# Mutating an antibody Fv against a Sphingomonas VOC family protein

The target was a VOC family protein from Sphingomonas: MPVLSGSTVIAFLYTTDVERCIRWYGDVLALEARSRDEYGAELVVSGAPGAMVRVTALPSFTPSEHPVVGWDVPDMAAVGRALGDKGVRFTIYDGMGQDEHGICTSPDGKSRLAWFSDPDGNVLMLTETVR

The starting Fv, numbered sequentially along each chain, was: VH: EVQLVQSGPELKKPGASVKVSCKASGYTSSLYNINWVRQAPGQGLEWMGWIMTIIGMITYADDFKGRFVFSLDTSVSTAYLQISSLKAEDTAVYYCERVDKNSNWGQGTLVTVSS VL: DIQVTQSPSSLSASVGDRVTITCITSTDGPIELNWYQQKPGKVPKLLISGASDLQPGVPSRFSGSGSGTDFTLTISSLQPEDVATYYCLQIYNMMYTFGQGTKVEIK

Computed backbone of the complex, before any changes:
């Protein structure tokens, strides 16, 4: 039997302000908060529970500059527009070859990639399979 | 404040290997791309590939797949280019470059491959 | 099979002349196009990023324009210190391709 059979993935994120974090993920990404308390919350995709994001309070931290959570999306351009409507723009990195919206395509042409950050500076990543 | 300092010139015989280092200093961010660029004597610039640190991806230009290997040692902020089975046509200056808003180039490393 | 065709391969002009260098790409998708200057015996220097964004400290006589597949670097009034080889650089699908270079000399 596989070691993780029947298990669910948890991604861990950190924040200095749990309530701000819950609001942002709810408002921007439509993630529902569950099991909230003074130490954190579990965030899930509304109406489709599965893998979850655990947000945990720290008095301070330095966020990683690498992506810590990501989603494979069916339509990167549509997600980018929806984020833009909420005041969130994809991060531009010099020399990545991103378009004007902050989307780039992998060297093999098979994936679109984009990055953005939450208010704590956690880096989030989106991927899309190019058809 | 930002510098890329490369290792010194190398004189090698065909069939040998060489490892060029590129040490970064003055950087405060771990998000950077390290490009490797070749310039043969009297010739133009030729992109060899890069290490993209945000997701740990290494990309080689088509002509540099095989004998050319990039690596990174983050503990000493140093990128490496290793060339195996050296040929006379590998004689060139090899540059490292960190792509950012100001573009920072190493001083170049001359590798000469001669019998 | 990506090609970046830079023209001319060399040119000679008088001080004060307007100089134009062109770069034609072969991709059918969005690209980022940069221009580099390499003075004799020196390392390359980024002049223009994103086709038209002049880098800090670069004289205003340098300008870049173009979109799609056709891009231009212009020196509005050539100066003696502009003697160099100029390269365009295409970034497409996280892959970089240099043009072959344009050597600029003073008559």
């Amino acid at each position: 039997m596989p070691v993780l059979s029947g298990s669910t993935v948890i991604a861990f994120l950190y924040t200095t302000d749990v309530e701000r974090c819950i609001r942002w993920y709810g408002d921007v990404l439509a993630l529902e908060a569950r099991s909230r308390d003074e130490y954190g919350a579990e965030l899930v995709v509304s109406g489709a529970p599965g893998a979850m994001v655990r947000v945990t309070a720290l008095p301070s931290f330095t966020p990683s500059e690498h992506p810590v959570v990501g989603w494979d999306v069916p339509d990167m351009a549509a997600v980018g527009r929806a984020l833009g409507d909420k005041g969130v723009r994809f991060t531009i990195y010099d020399g990545m070859g991103q378009d004007e919206h902050g989307i780039c395509t992998s060297p093999d042409g098979k994936s679109r990639l984009a990055w953005f950050s939450d208010p704590d500076g956690n880096v989030l990543m989106l991927t899309e399979t190019v058809r | 404040e930002v510098q890329l300092v490369q290792s010194g010139p190398e004189l090698k015989k065909p069939g040998a290997s060489v490892k060029v280092s590129c040490k970064a200093s003055g950087y405060t961010s771990s998000l950077y791309n390290i490009n490797w660029v070749r310039q043969a004597p009297g010739q133009g610039l030729e992109w060899m590939g890069w290490i993209m640190t945000i997701i740990g991806m290494i990309t080689y230009a088509d002509d540099f797949k095989g004998r050319f290997v990039f690596s990174l040692d983050t503990s000493v902020s140093t990128a490496y280019l290793q060339i195996s089975s050296l040929k006379a046509e590998d004689t060139a200056v090899y540059y490292c470059e960190r792509v950012d808003k100001n573009s920072n180039w190493g001083q170049g490393t001359l590798v000469t491959v001669s019998s | 099979d990506i090609q970046v065709t830079q023209s001319p391969s060399s040119l000679s002009a008088s001080v004060g002349d307007r100089v134009t260098i062109t770069c034609i790409t072969s991709t059918d998708g969005p690209i980022e196009l940069n221009w580099y200057q390499q003075k004799p015996g020196k390392v390359p220097k980024l002049l223009i990023s994103g086709a038209s964004d002049l880098q800090p400290g670069v004289p205003s006589r340098f300008s870049g324009s173009g979109s799609g597949t056709d891009f231009t670097l212009t020196i509005s009034s050539l100066q003696p210190e502009d003697v160099a080889t100029y390269y365009c650089l295409q970034i497409y699908n996280m892959m970089y391709t240099f043009g072959q270079g344009t050597k600029v000399e003073i008559k």

Every structure and every effect on binding here was computed, not measured.

## VH T53S/I54V/V99L

We began with VH Thr53 and Ile54, whose backbones hydrogen-bonded to target His66. Ile54 also rested against target Pro67, Tyr93 and Trp115, while VH Val99 grazed Asp94 and Gly95.

Relative to the starting design, this variant was predicted to be a poorer binder. The His66 bonds survived, but VH Val54 packed only against Tyr93, and Leu99 added little. Nearby VH residues also let go of target Glu65 and Met96. Lost packing may have mattered, though no single mutation could be blamed.

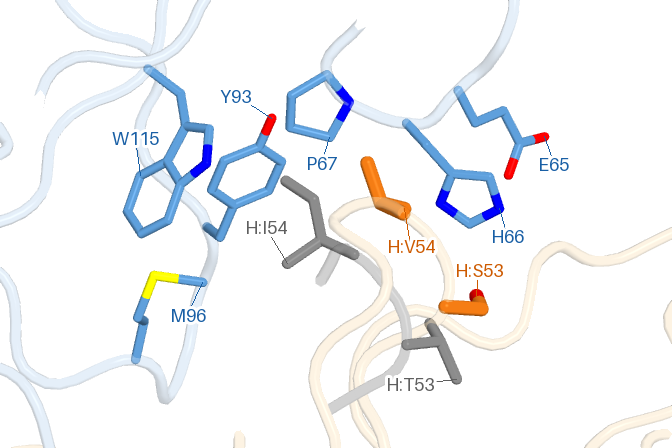
VH I54V and T53S near target Glu65, His66, Pro67, Tyr93, Met96 and Trp115, with old side chains gray, new ones orange and target residues blue. Only one of the repeated predictions is pictured each time, with dashes for its possible hydrogen bonds; some don't hold up in repeat predictions, and the text doesn't count them.

## VH S30K/V99A and VL E32M

The backbone of VH Ser30 hydrogen-bonded to target Glu65. VH Val99 and VL Glu32 sat at the fringe, the latter brushing target Gly97.

In this variant, the modelled interaction was about preserved. VH Lys30 lay against Glu65 without forming a salt bridge, and the other new residues stayed peripheral. The backbone bond from VH Lys101 to target Asp94 disappeared, while VH Ile55 reached Trp115, so gains and losses may have cancelled. We kept the starting design.

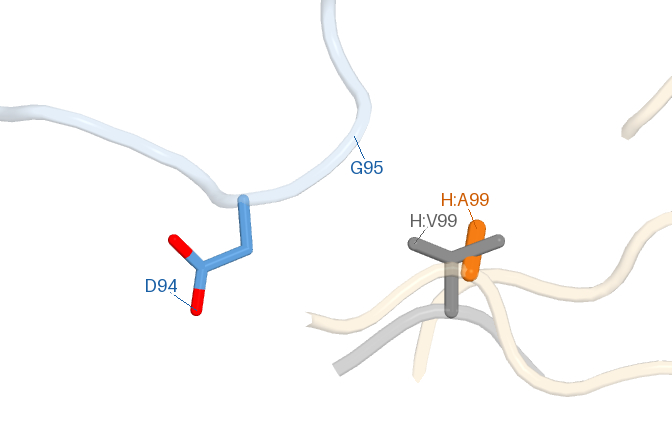
VH V99A beside target Asp94 and Gly95.

## VH T53W and VL E32V/Y96F

Alongside VH Thr53, bonded to target His66, and the peripheral VL Glu32, this variant changed VL Tyr96, which hydrogen-bonded to the backbone of target Gly95.

The computational call was unfavorable. VH Trp53 added a bond to Glu65 and packed against His66, but VH residues 29 to 31 lost Glu65, and VL Val32 made no lasting contact. VL Phe96, lacking the hydroxyl, could not bond to Gly95, which plausibly contributed.

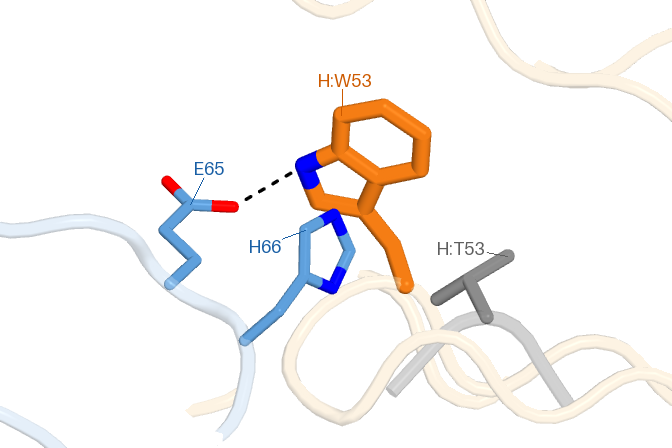
VH T53W beside target Glu65 and His66.

## VH N33Y/I54N and VL M94N

VH Asn33 skimmed target residues 94 to 96, and VH Ile54 lay against Pro67, Tyr93 and Trp115. VL Met94 nestled among target Cys104, Ser106, Pro107 and Leu113.

Predicted affinity fell sharply. The Fv could not be placed reliably, so we had no new contacts to read. Putting polar asparagines on largely hydrophobic patches was a plausible cause, as was the bulk of VH Tyr33.

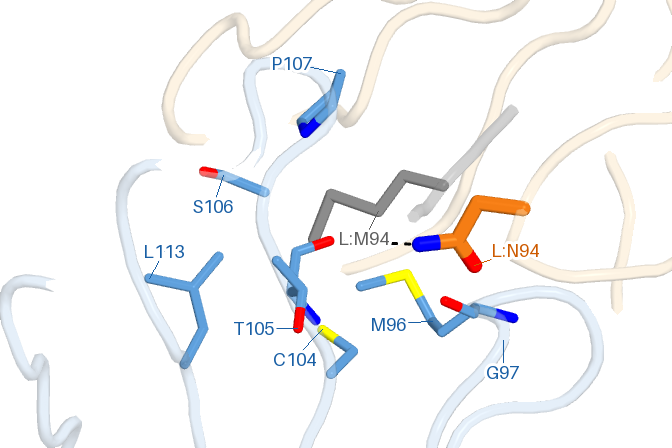
VL M94N with target Met96, Gly97, Cys104, Thr105, Ser106, Pro107 and Leu113.

## VH T53S and VL E32Q

Here we returned to VH Thr53, with its backbone bond to target His66, and VL Glu32, at the edge of Gly97.

Computed affinity stood roughly level with that of the starting design, which remained the current lead. VH Ser53 kept the bond, and VL Gln32 found the backbone of target Gln98. That gain may have been offset as VH Ser30 lost Glu65 and VH Ile54 left Pro67 and Trp115.

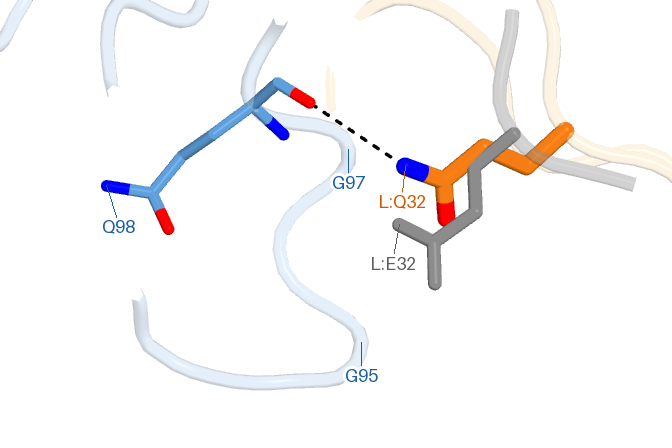
VL E32Q near target Gly95, Gly97 and Gln98.

## VH S30Y/D100H and VL Y96F

VH Ser30 bonded to target Glu65, VH Asp100 only brushed Asp94, and VL Tyr96 bonded to the Gly95 backbone.

These mutations made the Fv a much poorer binder in the prediction. VH Tyr30 reached Glu65 and His66, but its neighbours lost Glu65, and VH His100 had no stable contact. The Gly95 bond vanished again. Both variants carrying VL Y96F had now fallen behind, which suggested a role for the hydroxyl without isolating it.

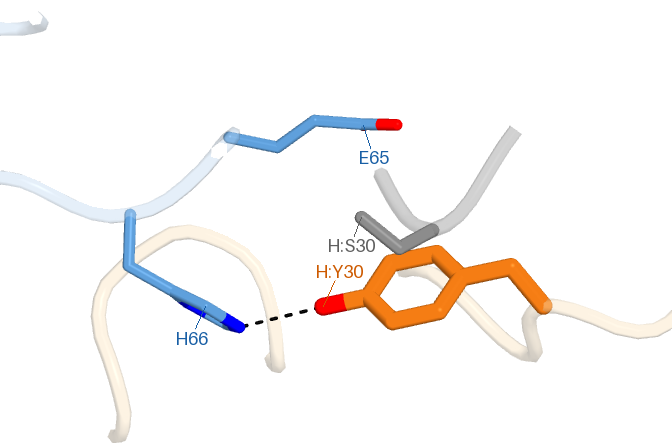
VH S30Y near target Glu65 and His66, with the old binder superimposed on the new pose.

## VH L31Q/N33H/T59I

VH Leu31 lay against target Glu65 and Tyr93, Asn33 skimmed residues 94 to 96, and Thr59 rested on Pro107.

The modelled interaction was strengthened, and this variant became the current lead. VH His33 bonded to the Asp94 backbone and packed against Gly95, while Ile59 offered Pro107 a more hydrophobic partner. VH Gln31 only grazed Tyr93, but Met52 gained that ring and Ile55 gained Trp115. Together, these changes apparently outweighed the lost bonds from VH Ser29 and Ser30 to Glu65.

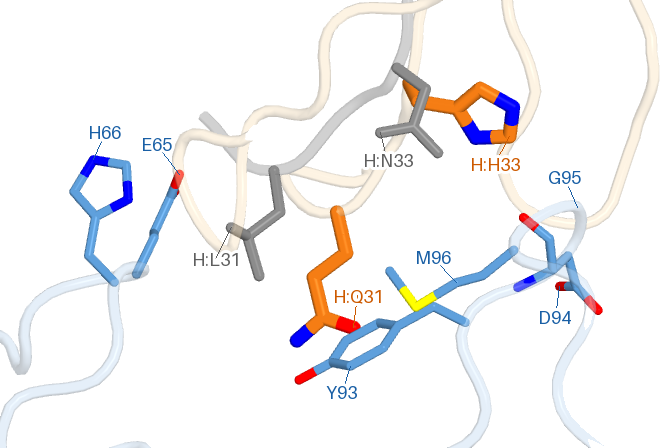
VH N33H and L31Q near target Glu65, His66, Tyr93, Asp94, Gly95 and Met96.

## VH T53S/I54V

In the current lead, VH Thr53 made only glancing contact with target Glu65 and His66, and Ile54 packed against Glu65 and Tyr93.

The predicted effect was favorable, and we carried both mutations forward. VH Ser53 stayed peripheral, Val54 kept Tyr93, and Val99 settled against target Gly95, although VH Gly56 lost its bond to His66. These contacts did not clearly explain the gain. The same pair had fared worse alongside VH V99L in the starting design, so context evidently mattered.

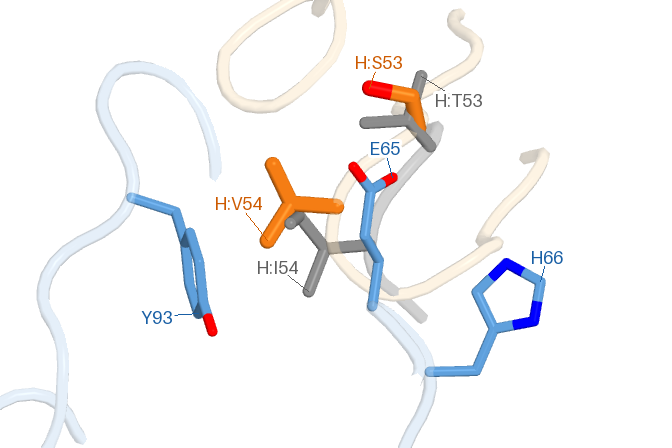
VH I54V and T53S near target Glu65, His66 and Tyr93.

## VH G56T/I59Y

VH Gly56 now just brushed target His66, and Ile59 rested on Pro107.

Predicted affinity was greatly reduced. VH Thr56 bonded to and packed against His66, and Tyr59 retained Pro107. However, VH Met52 and Ile55 came off target Tyr93, and Val99 came off Gly95. The larger side chains may have shifted CDR-H2, or the loop may have needed glycine's flexibility.

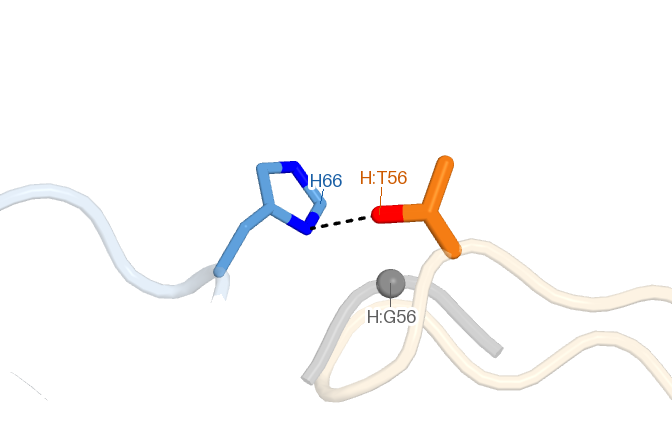
VH G56T beside target His66.

## VH S29H/H33M and VL N93Q

VH Ser29 had no lasting contact, VH His33 engaged target Asp94 and Gly95, and VL Asn93 lay against Thr105.

Computed affinity stood about level with that of the current lead, which we retained. VH His29 remained out of contact, and VL Gln93 still met Thr105. VH Met33 traded the backbone bond for packing on Gly95 and Met96, hinting that a nonpolar side chain could serve there.

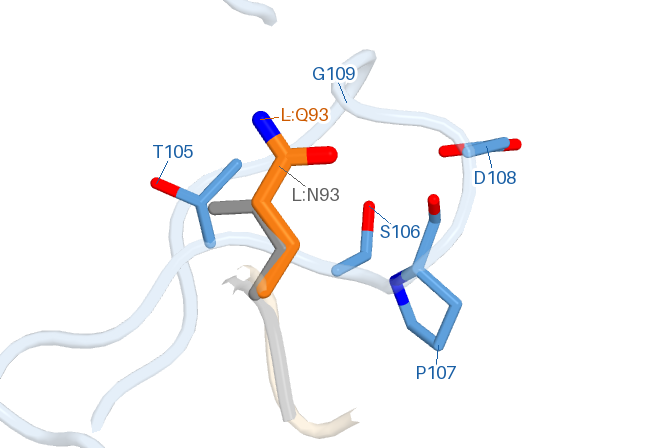
VL N93Q beside target residues Thr105 to Gly109.

## VH H33N and VL E32Q/N93R

VH His33 bonded to the backbone of target Asp94, VL Glu32 had no steady partner, and VL Asn93 touched Thr105.

This combination gave a better predicted binder and became the current lead. VH Asn33 bonded to the Gly95 backbone, VL Gln32 again found the Gln98 backbone, and VL Arg93 stretched across Thr105, Pro107 and Gly109. The broader VL contact probably helped, but we could not divide the credit.

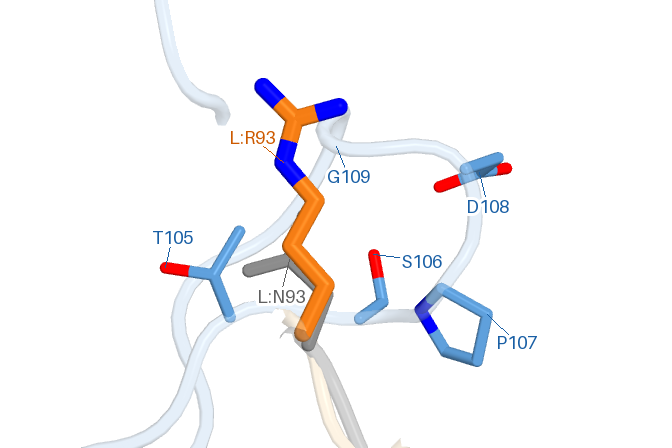
VL N93R alongside target Thr105, Ser106, Pro107, Asp108 and Gly109.

## VH N33Y/D100E/K101E

VH Asn33 bonded to target Gly95, VH Asp100 grazed Asp94, and VH Lys101 now formed a salt bridge with that aspartate.

The modelled interaction was greatly weakened. VH Glu101 lost contact, as we might expect of one acid facing another, and Glu100 stayed marginal. VH Tyr33 packed against Asp94 and Gly95, while VL Gln32 lost its bond to Gln98. Charge repulsion and crowding were both plausible causes.

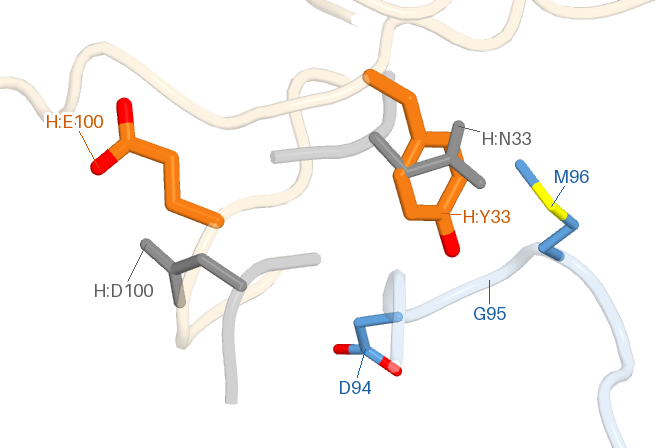
VH N33Y and D100E near target Asp94, Gly95 and Met96.

## VH N33L

This variant changed only VH Asn33, which hydrogen-bonded to and packed against target Gly95.

The computational call was favorable, so we had a new lead, and this time the credit belonged to one mutation. VH Leu33 gave up the bond and kept the packing, with no other contacts changing. Glycine leaves its backbone exposed, and a medium-sized nonpolar side chain may cover it well without the cost of stripping water from an amide.

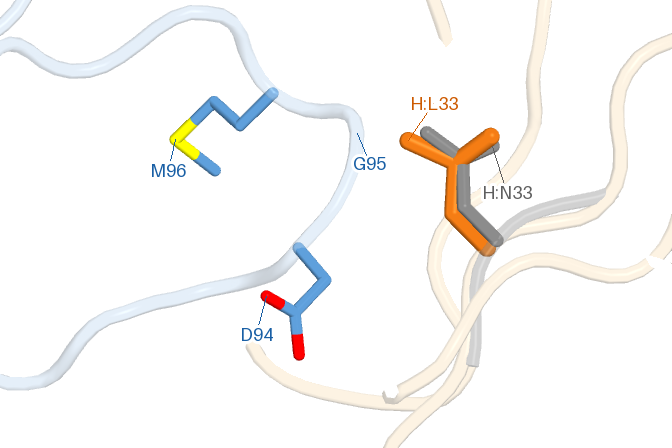
VH N33L near target Asp94, Gly95 and Met96.

## VH W50F and VL M94V

VH Trp50 rested on target Met96. VL Met94 touched that same residue, along with Cys104 through Pro107 and Leu113.

Predicted affinity was reduced, and the current lead stood. VH Phe50 scarcely reached Met96, VL Val94 retained only Pro107, and VH Gln31 lost target Ile92 and Tyr93. The smaller side chains probably left this surface underfilled.

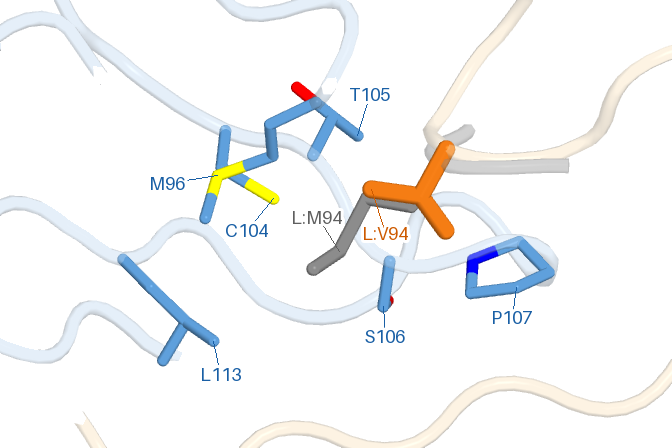
VL M94V with target Met96, Cys104, Thr105, Ser106, Pro107 and Leu113.

## The final design

Our best design carried VH L31Q/N33L/T53S/I54V/T59I and VL E32Q/N93R. It had a confidently modelled interface and was predicted to bind far better than the starting Fv.

Its sequence was: VH: EVQLVQSGPELKKPGASVKVSCKASGYTSSQYLINWVRQAPGQGLEWMGWIMSVIGMIIYADDFKGRFVFSLDTSVSTAYLQISSLKAEDTAVYYCERVDKNSNWGQGTLVTVSS VL: DIQVTQSPSSLSASVGDRVTITCITSTDGPIQLNWYQQKPGKVPKLLISGASDLQPGVPSRFSGSGSGTDFTLTISSLQPEDVATYYCLQIYRMMYTFGQGTKVEIK

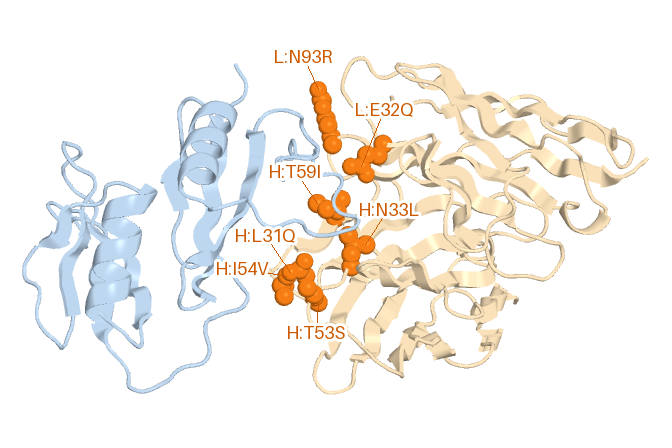
The whole final complex, with the target pale blue, the binder pale orange and side chains that differ from the start as orange spheres.

So what did this target want? The predictions favored hydrophobic cover from CDR-H2: VH Trp50 and Met52 on target Met96, VH Met52, Val54 and Ile55 on Tyr93, VH Ile55 and Met57 on Trp115, and VH Ile59 on Pro107. They also favored long side chains at VL 93 and 94, with arginine lying along the target's Pro107 loop and methionine reaching Met96 and Leu113. The clearest single preference was for leucine over asparagine at VH 33, against target Gly95.

The favored polar contacts went largely to the target's backbone: VH Gln31 to Ile92, VL Tyr96 to Gly95 and VL Gln32 to Gln98. Small residues suited VH 53 and 56, near target His66.

The warnings all came from combined mutations and were therefore less certain. The predictions argued against tyrosine at VH 33, bulky additions around target His66, and an acid at VH 101 facing target Asp94. They also favored leaving the VL Tyr96 hydroxyl intact and avoiding smaller replacements for VH Trp50 and VL Met94.